A nanobody against this FeoA-like domain protein from Bacillota faces a chemically mixed site. Helices, strands and loops place aliphatic side chains beside charged ones, so a binder must cover nonpolar surface while compensating any polar groups it takes out of water. All structures and outcomes described here are computed, and none is measured.

The target sequence is MFGRRSRWRRGWGGGRRAARAGGARTVADLAPAEKAAVLGLAPAAPRDLNKLMALGVLPGAPLTLLQRSPSLVVQVGETVLALDEKIARTILVGPSLEG

The starting nanobody is QVQLQESGGGLVQAGGSLRLSCAASGSSSSIFAFGWYRQAPGKEREFVAGIINGDITAYADSVKGRFTISRDNAKNTVYLQMNSLKPEDTAVYYCAVKQGFGGLIALGEAEEYDYWGQGTQVTVSS

In silico complex, binder last:
Amino acid sequence: MFGRRSRWRRGWGGGRRAARAGGARTVADLAPAEKAAVLGLAPAAPRDLNKLMALGVLPGAPLTLLQRSPSLVVQVGETVLALDEKIARTILVGPSLEG
Amino acid sequence: QVQLQESGGGLVQAGGSLRLSCAASGSSSSIFAFGWYRQAPGKEREFVAGIINGDITAYADSVKGRFTISRDNAKNTVYLQMNSLKPEDTAVYYCAVKQGFGGLIALGEAEEYDYWGQGTQVTVSS
Repeated sequence: MFGRRSRWRRGWGGGRRAARAGGARTVADLAPAEKAAVLGLAPAAPRDLNKLMALGVLPGAPLTLLQRSPSLVVQVGETVLALDEKIARTILVGPSLEG
Repeated sequence: QVQLQESGGGLVQAGGSLRLSCAASGSSSSIFAFGWYRQAPGKEREFVAGIINGDITAYADSVKGRFTISRDNAKNTVYLQMNSLKPEDTAVYYCAVKQGFGGLIALGEAEEYDYWGQGTQVTVSS
């Protein structure tokens, strides 16, 4: 039995398909300059959710990632927001809206 | 705690230029954001420009294309280059800083800023 060939054949399954990232995308997944519509807000501290909604982060709102590093910065309407990664992961987004 | 000192204000004719500076001292932590605000006689204080850690800037519509905010991180100093000045730009200009970052910060919201300068007068004459 040639066990080395068996190990090599097992390795094929992991690399052949482009696996989609699991679950919905969030603001933390956006590329610089990428625009997407807000789909909703994941569970988070009520103070953070209330502040996001008051600033216009609501389902249907267009959102643009302006910067990833050193901090995540987005634009929603006329408002520029800096977000830590924890809060960015609470903002669910749809497919990229434009190039 | 942070102390702020504005400079560069003064009297200038319409169409002229001024450069404001604001030096932050008394803190060992990096400044996350600087903001410039102004208050004209009889008006409420208003946002002029802000700059977040990195190079992201925001401007009030009334100053876009004429004013440029920049920062020198080595000096913990923010600048406001004001070109094509108009009499309507006459105001006391205030520097503000946000020290440190956590959670969620809206750049144009005055309540986000932790420390404020005493202001510098800019007067634009016809």

Residues are numbered sequentially along each chain, without an antibody numbering scheme. In the starting model, the binder's CDR3 runs along the target strand from Val80 to Leu83, while CDR2 lies near target Leu66, Gln67 and Val73. Each step is made on the running best and compared with it, and its swaps carry forward only where stated.

## Step 1: F32W/L104R

With F32W/L104R, the nanobody is predicted to bind far worse. Originally, binder Phe32 in CDR1 touches target Ser71 and Ala82, and Leu104 in CDR3 lies among target Lys51, Leu52, Leu81 and Leu83. The variant has no reliable pose. Burying a charge among leucines is plausibly costly, but the larger ring at 32 may also contribute.

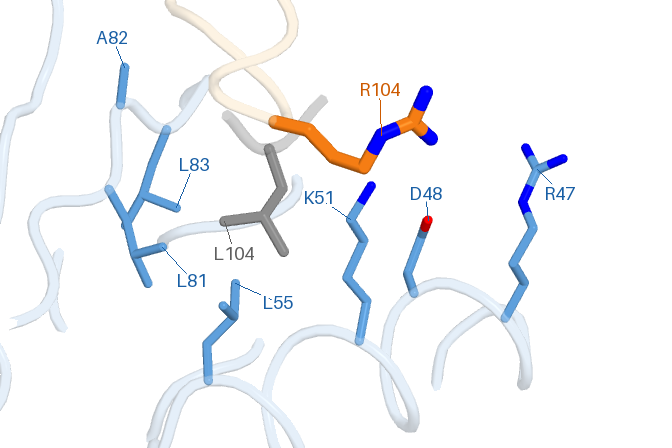
L104R is shown near target Lys51, Leu81 and Leu83, with the old side chain gray, the new one orange and target residues blue. Each close-up shows one of several predicted models, with close polar atoms joined by dashes; the text goes by what most predictions agree on, which may be fewer bonds.

## Step 2: L104I

The single swap L104I is predicted to bind far better and becomes the running best. Ile104 keeps the backbone hydrogen bond to target Lys51 and the packing against Lys51, Leu52 and Leu83, trading Leu81 for the helical Asp48 and Ile87. Branching nearer the backbone apparently suits this pocket, outweighing a lost hydrogen bond between binder Asn53 and target Gln67.

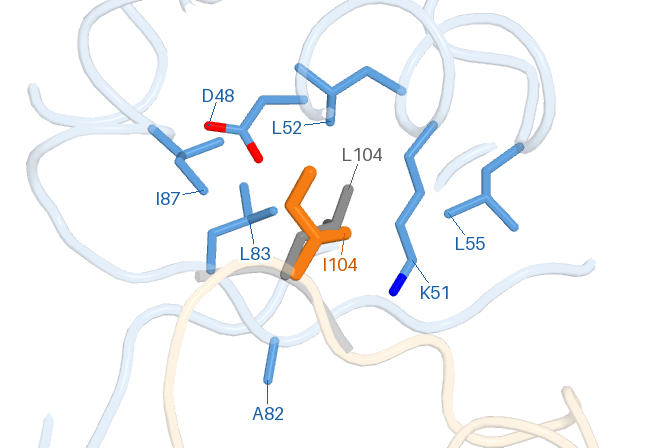
L104I is shown among target Asp48, Lys51, Leu52, Leu83 and Ile87.

## Step 3: A58D

A58D, in CDR2, leaves predicted binding about the same and is not kept. Aspartate rests against target Val80 as alanine does. Binder Asn53 regains its bond to target Gln67 and binder Ile56 picks up target Val73, without net benefit.

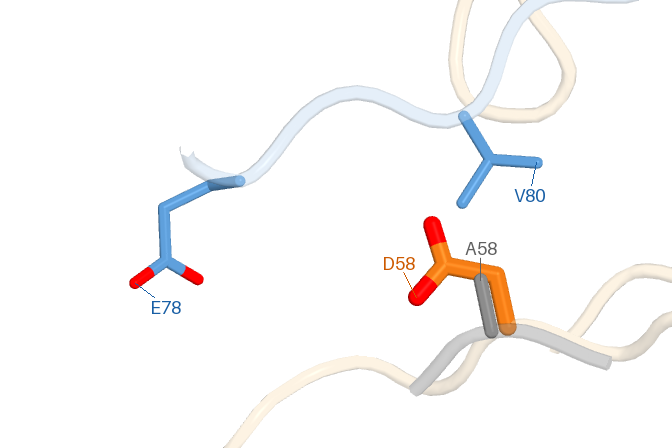
A58D is shown beside target Glu78 and Val80.

## Step 4: G54D/F101L/I104L/E112D

The combination G54D/F101L/I104L/E112D is predicted to bind worse. Restoring leucine at 104 gives up target Asp48 and Ile87, a likely cost given step 2. In addition, binder Phe101 covers target Ser71, Ala82, Leu83 and Asp84, whereas Leu101 reaches only Ser71. Binder position 54 still has no steady contact, and Asp112 preserves the salt bridge to target Lys51.

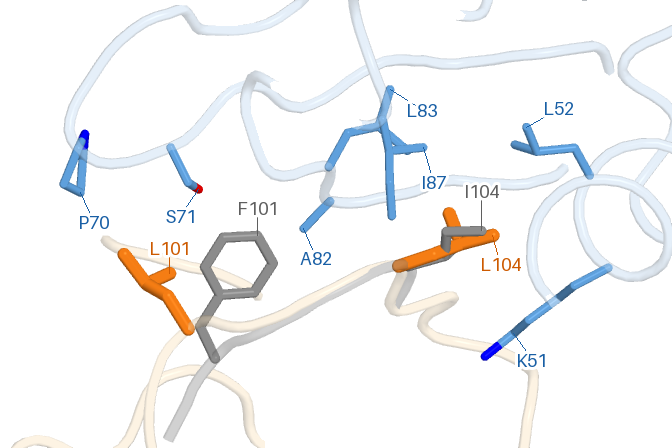
I104L and F101L are shown with target Lys51, Ser71, Leu83 and Ile87.

## Step 5: I52L/G54S/I56A/I105K

For I52L/G54S/I56A/I105K, predicted binding is far worse, and the complex cannot be placed with confidence. In the running best, binder Ile52 covers target Val73, Ile56 covers target Leu66 and Gln67, and Ile105 pairs its backbone with target Ala82. Reduced nonpolar cover or a new charge beside the strand could be responsible.

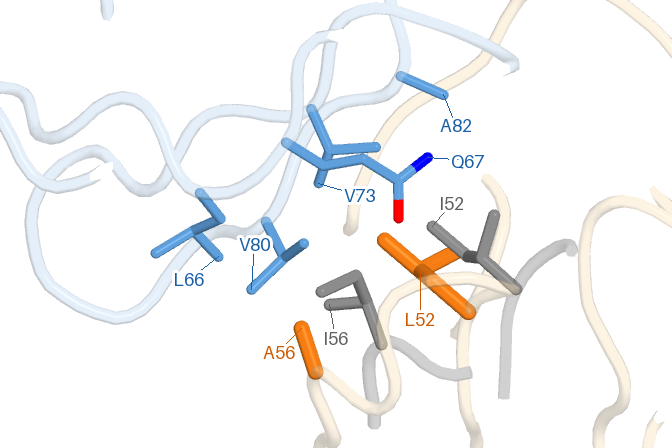
I52L and I56A are shown near target Leu66, Gln67 and Val73.

## Step 6: F32Y/G103M/I105K/A106M

F32Y/G103M/I105K/A106M is predicted to bind far worse. Before the swaps, binder Gly103 and Ile105 make main-chain hydrogen bonds to target Asp84 and Ala82, and Ala106 meets target Leu55. Long side chains might obstruct this close approach, though no dependable pose is available to show it.

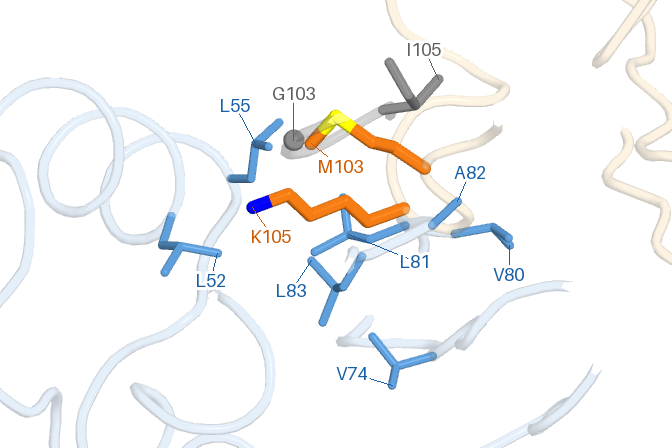
G103M and I105K, laid onto the earlier design's pose, are shown by target Leu81, Ala82 and Leu83.

## Step 7: I56L/L107M

A design carrying I56L/L107M is predicted to bind far worse. Leu56 retains target Leu66 and Gln67 and adds Val73, while Met107 retains both packing and backbone pairing with target Val80. Elsewhere, binder Asn53 and Asp55 gain hydrogen bonds to target Gln67, and binder Phe101 leaves target Ala82, Leu83 and Asp84. The binder may have shifted, but the contacts do not clearly explain so large a loss.

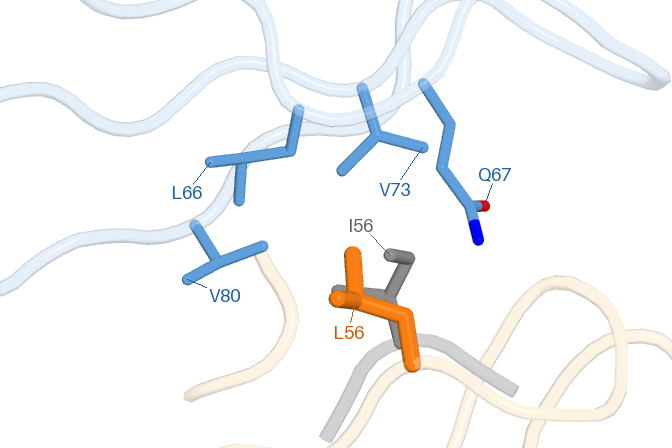
I56L is shown with target Leu66, Gln67, Val73 and Val80.

## Step 8: I104W/I105Y/A106V/E112D

After I104W/I105Y/A106V/E112D, the nanobody is predicted to bind far worse, and its placement is uncertain. The swaps enlarge consecutive CDR3 residues that previously fill the pocket, pair with target Ala82 and touch target Leu55. Crowding is a reasonable inference, although no single swap is isolated.

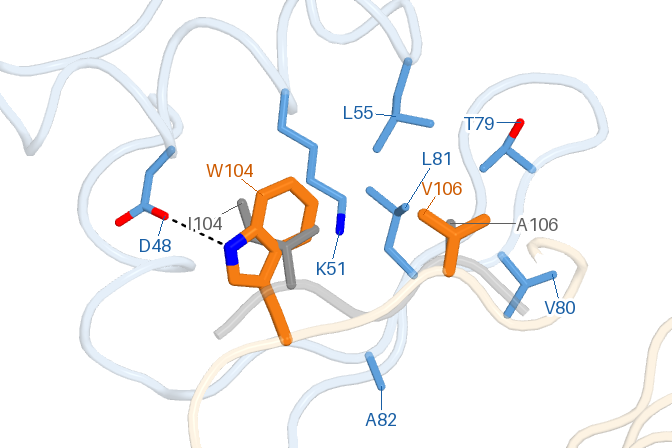
I104W and A106V are shown near target Asp48, Lys51, Leu55 and Leu81.

## Step 9: I52M/I104V

The pair I52M/I104V is predicted to bind worse. Met52 adds target Ala82 to the existing contact with Val73. Val104 keeps isoleucine's branching but is one carbon smaller and no longer reaches target Asp48. The pocket may be underfilled, though a cost from methionine cannot be excluded.

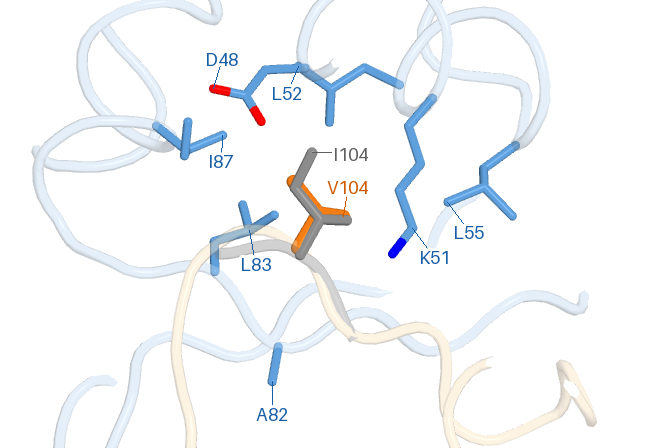
I104V is shown among target Asp48, Lys51, Leu52, Leu83 and Ile87.

## Step 10: S28N/G54P

S28N/G54P is predicted to bind better, and both swaps join the running best. Neither position, in CDR1 and CDR2 respectively, holds a steady target contact before or after, but binder Asn53 gains a hydrogen bond to target Gln67. Proline restricts the backbone and may help position its neighbour, although its effect is not separated from that of Asn28.

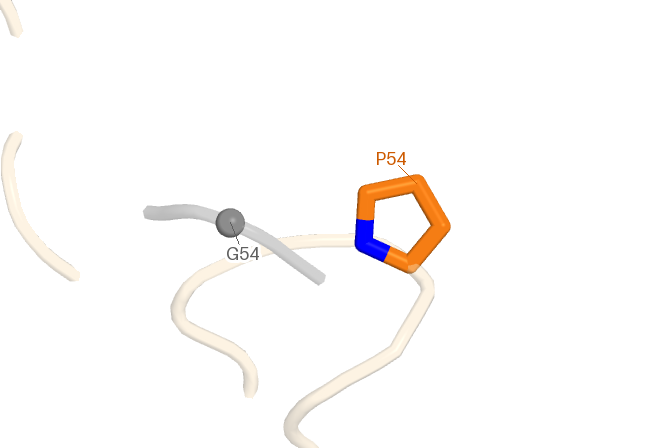
G54P is shown with the old binder laid onto the new pose and no target residue close enough to draw.

## Step 11: F32Y/G103P/I105Y/L107T

Predicted binding is far worse with F32Y/G103P/I105Y/L107T, and no trustworthy pose emerges. The CDR3 swaps fall on residues whose backbones pair with target Asp84, Ala82 and Val80. Proline lacks an amide hydrogen and glycine's flexibility, so disrupted pairing is one possible cause.

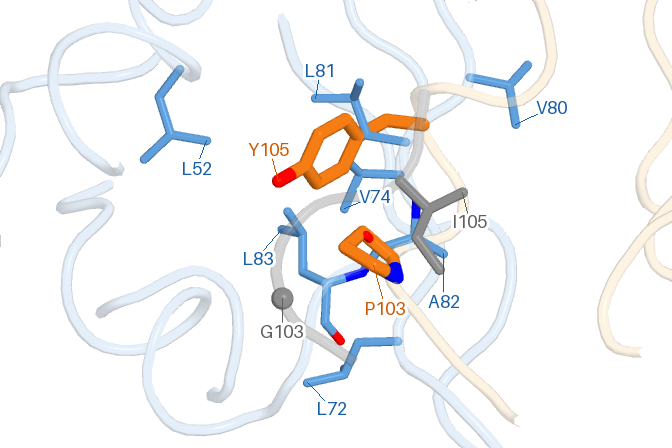
G103P and I105Y, laid onto the earlier design's pose, are shown along target Val80 to Leu83.

## Step 12: F101L/E112D

F101L/E112D is predicted to bind about as well as the running best, which stays in place. Leu101 touches target Pro70 instead of Ser71, Ala82, Leu83 and Asp84, and Asp112 maintains the salt bridge to target Lys51. The aromatic ring thus seems dispensable, which points to the other swaps as the cost in step 4.

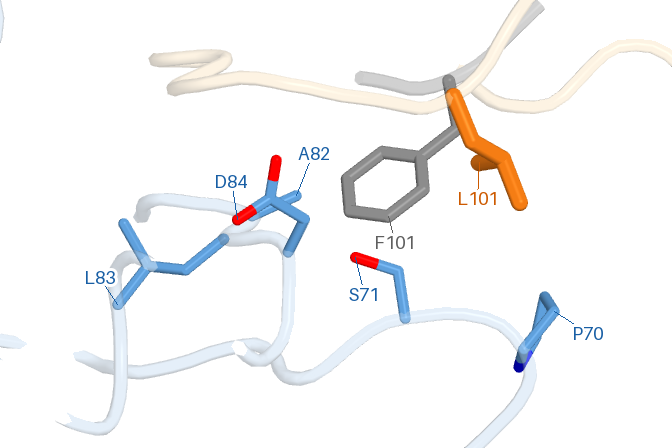
F101L is shown near target Pro70, Ser71, Ala82 and Asp84.

## Step 13: G103V/I104M

With G103V/I104M, the design is predicted to bind far worse. Val103 keeps the main-chain pairing with target Asp84 and packs against Asp84 and Ile87, but loses glycine's additional hydrogen bond to Asp84. Met104 exchanges target Ile87 for Leu81, partly resembling leucine. Either the lost bond or the altered pocket fit could matter.

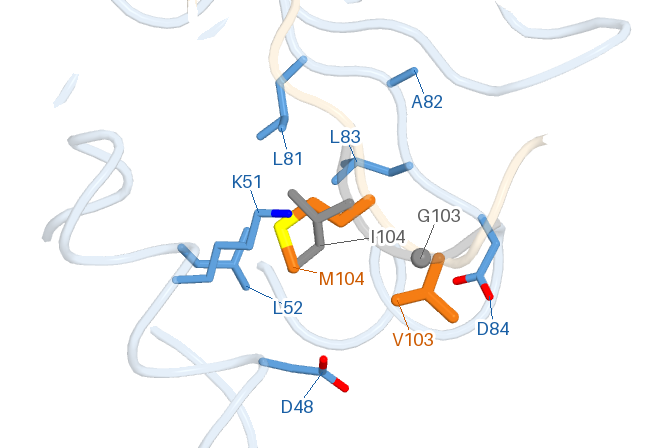
I104M and G103V are shown with target Asp48, Lys51, Leu81 and Asp84.

## Step 14: I56V/F101N

The variant I56V/F101N is predicted to bind far worse. The shorter Val56 loses target Leu66, polar Asn101 makes no lasting contact, and a salt bridge between binder Lys64 and target Glu78 disappears. Thinning the nonpolar cover in both loops at once may account for the decline.

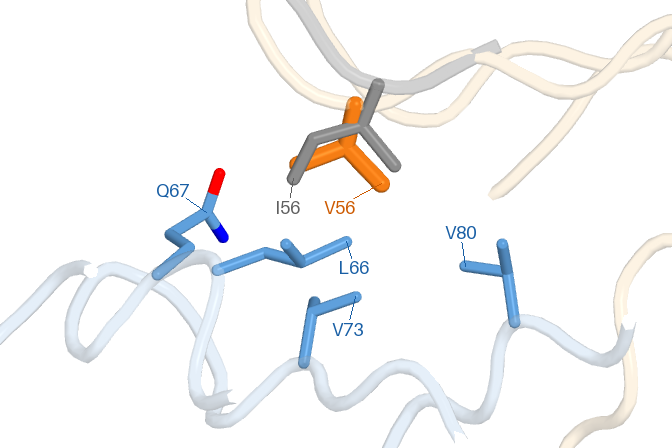
I56V is shown beside target Leu66, Gln67 and Val73.

## Step 15: F32L/I104P

F32L/I104P is predicted to bind far worse, with no credible arrangement of the complex. Beforehand, binder Phe32 touches target Ala82, and Ile104 fills the pocket and hydrogen-bonds to target Lys51. Proline would probably fill less of that space and distort the paired backbone on either side.

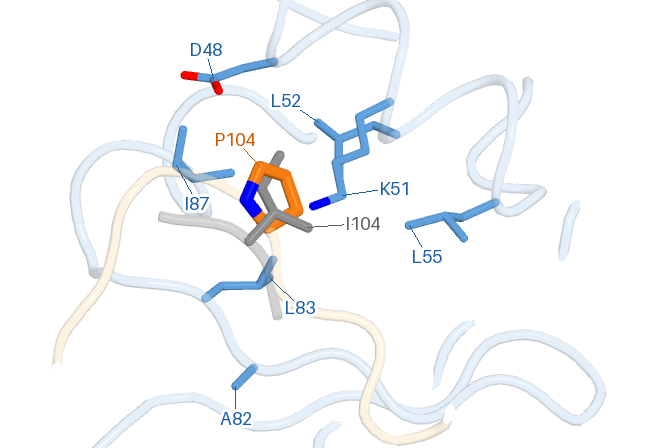
I104P is shown among target Asp48, Lys51, Leu52 and Ile87.

## Step 16: F101M/G102S

The adjacent swaps F101M/G102S give a design predicted to bind better, and both carry forward. Met101 lies against target Ala82, Leu83 and Asp84 but releases Ser71, while Ser102, like glycine, only grazes Asp84. Since no contact is gained, the cause is unclear; a more adaptable side chain or a less mobile backbone might help.

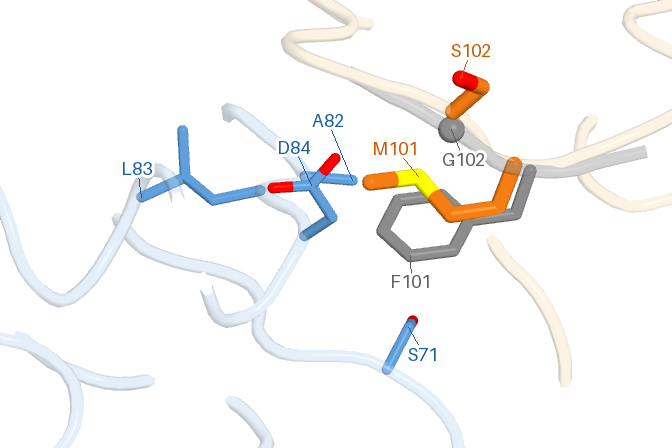
F101M and G102S are shown near target Ser71, Ala82, Leu83 and Asp84.

## Step 17: I52V/I105G/A106T/L107F

For I52V/I105G/A106T/L107F, the prediction is far worse binding, without a well-defined pose. The original residues meet target Val73, Ala82, Leu55 and Val80, respectively. Glycine at 105 may loosen the extended backbone, while larger residues at 106 and 107 may crowd it.

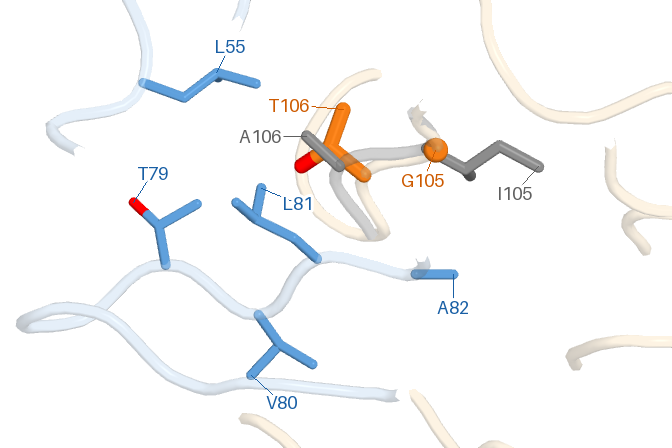
A106T and I105G are shown with target Leu55, Val80, Leu81 and Ala82.

## Step 18: A58D/E112D

Together, A58D/E112D are predicted to bind worse. Asp58 still touches target Val80, Asp112 still pairs with target Lys51, and binder Glu109 gains contact with target Leu55. These contacts do not explain the loss. Both swaps appear in earlier neutral steps, so their tolerance seems to depend on the surrounding sequence.

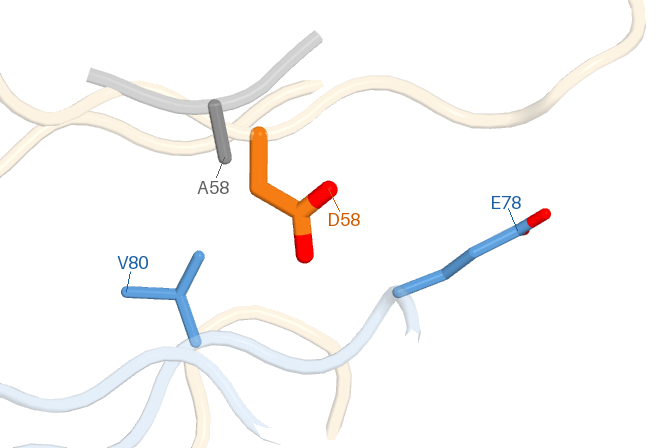
A58D is shown next to target Glu78 and Val80.

## Step 19: F32L/K98R/M101L/A110E

F32L/K98R/M101L/A110E is predicted to bind better and becomes the running best. Leu32 only brushes target Ser71 and Ala82, where phenylalanine packs, and Leu101 preserves methionine's contacts with target Ala82, Leu83 and Asp84. CDR3 positions 98 and 110 have no persistent target contact before or after, leaving the gain unexplained. The tolerance of Leu32 here does suggest that proline is the main liability in step 15.

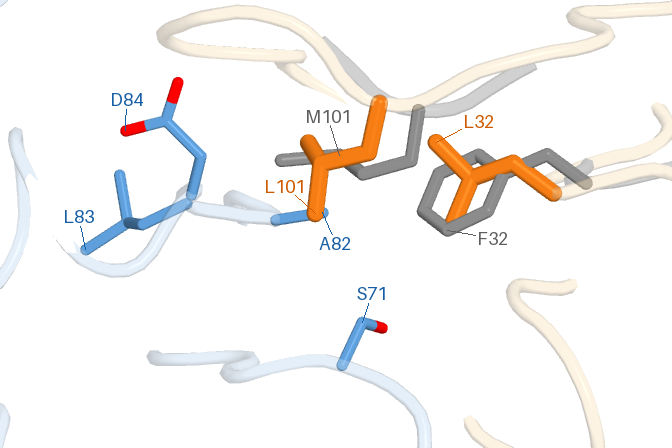
M101L and F32L are shown near target Ser71, Ala82, Leu83 and Asp84.

## What the predictions favor

The design from step 19 is the best overall and is predicted to bind far better than the start, from which it differs by S28N/F32L/G54P/K98R/F101L/G102S/L104I/A110E. Its interface is modelled with confidence.

Its sequence is QVQLQESGGGLVQAGGSLRLSCAASGSNSSILAFGWYRQAPGKEREFVAGIINPDITAYADSVKGRFTISRDNAKNTVYLQMNSLKPEDTAVYYCAVRQGLSGIIALGEEEEYDYWGQGTQVTVSS

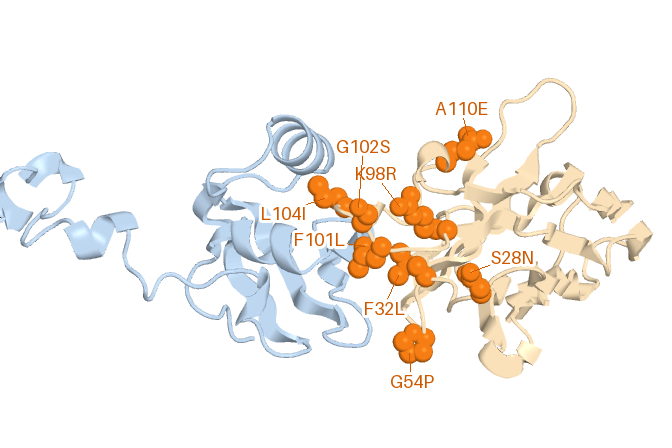
The final complex is shown with the target pale blue, the binder pale orange and side chains that differ from the start as orange spheres.

The predictions favor a CDR3 that pairs backbone to backbone with the target, through binder Gly103, Ile105 and Leu107 against target Asp84, Ala82 and Val80. Within this segment, isoleucine at 104 is the only gain isolated by a single swap. Its branched, nonpolar side chain reaches target Asp48, Lys51, Leu52, Leu83 and Ile87. A small Ala106 meets target Leu55, and an acidic residue at binder 112, preferably the retained glutamate, pairs with target Lys51. Binder position 101 is more permissive, accepting nonpolar phenylalanine, methionine or leucine.

In CDR2, the favored arrangement places Ile52 on target Val73 and Ile56 across target Leu66, Gln67 and Val73. Between them, Asn53 hydrogen-bonds to target Gln67, and Pro54 rests on target Pro70 in the final model.

The predictions disfavor designs with charge, aromatic bulk or proline at binder 104, a replacement for Gly103, or changes across 105 to 107. Even conservative swaps at 52 and 56 occur only in designs predicted to bind worse. Because these losses come from combined swaps, they support preserving the paired CDR3 segment and its aliphatic surroundings as a whole more firmly than they rule out any one residue.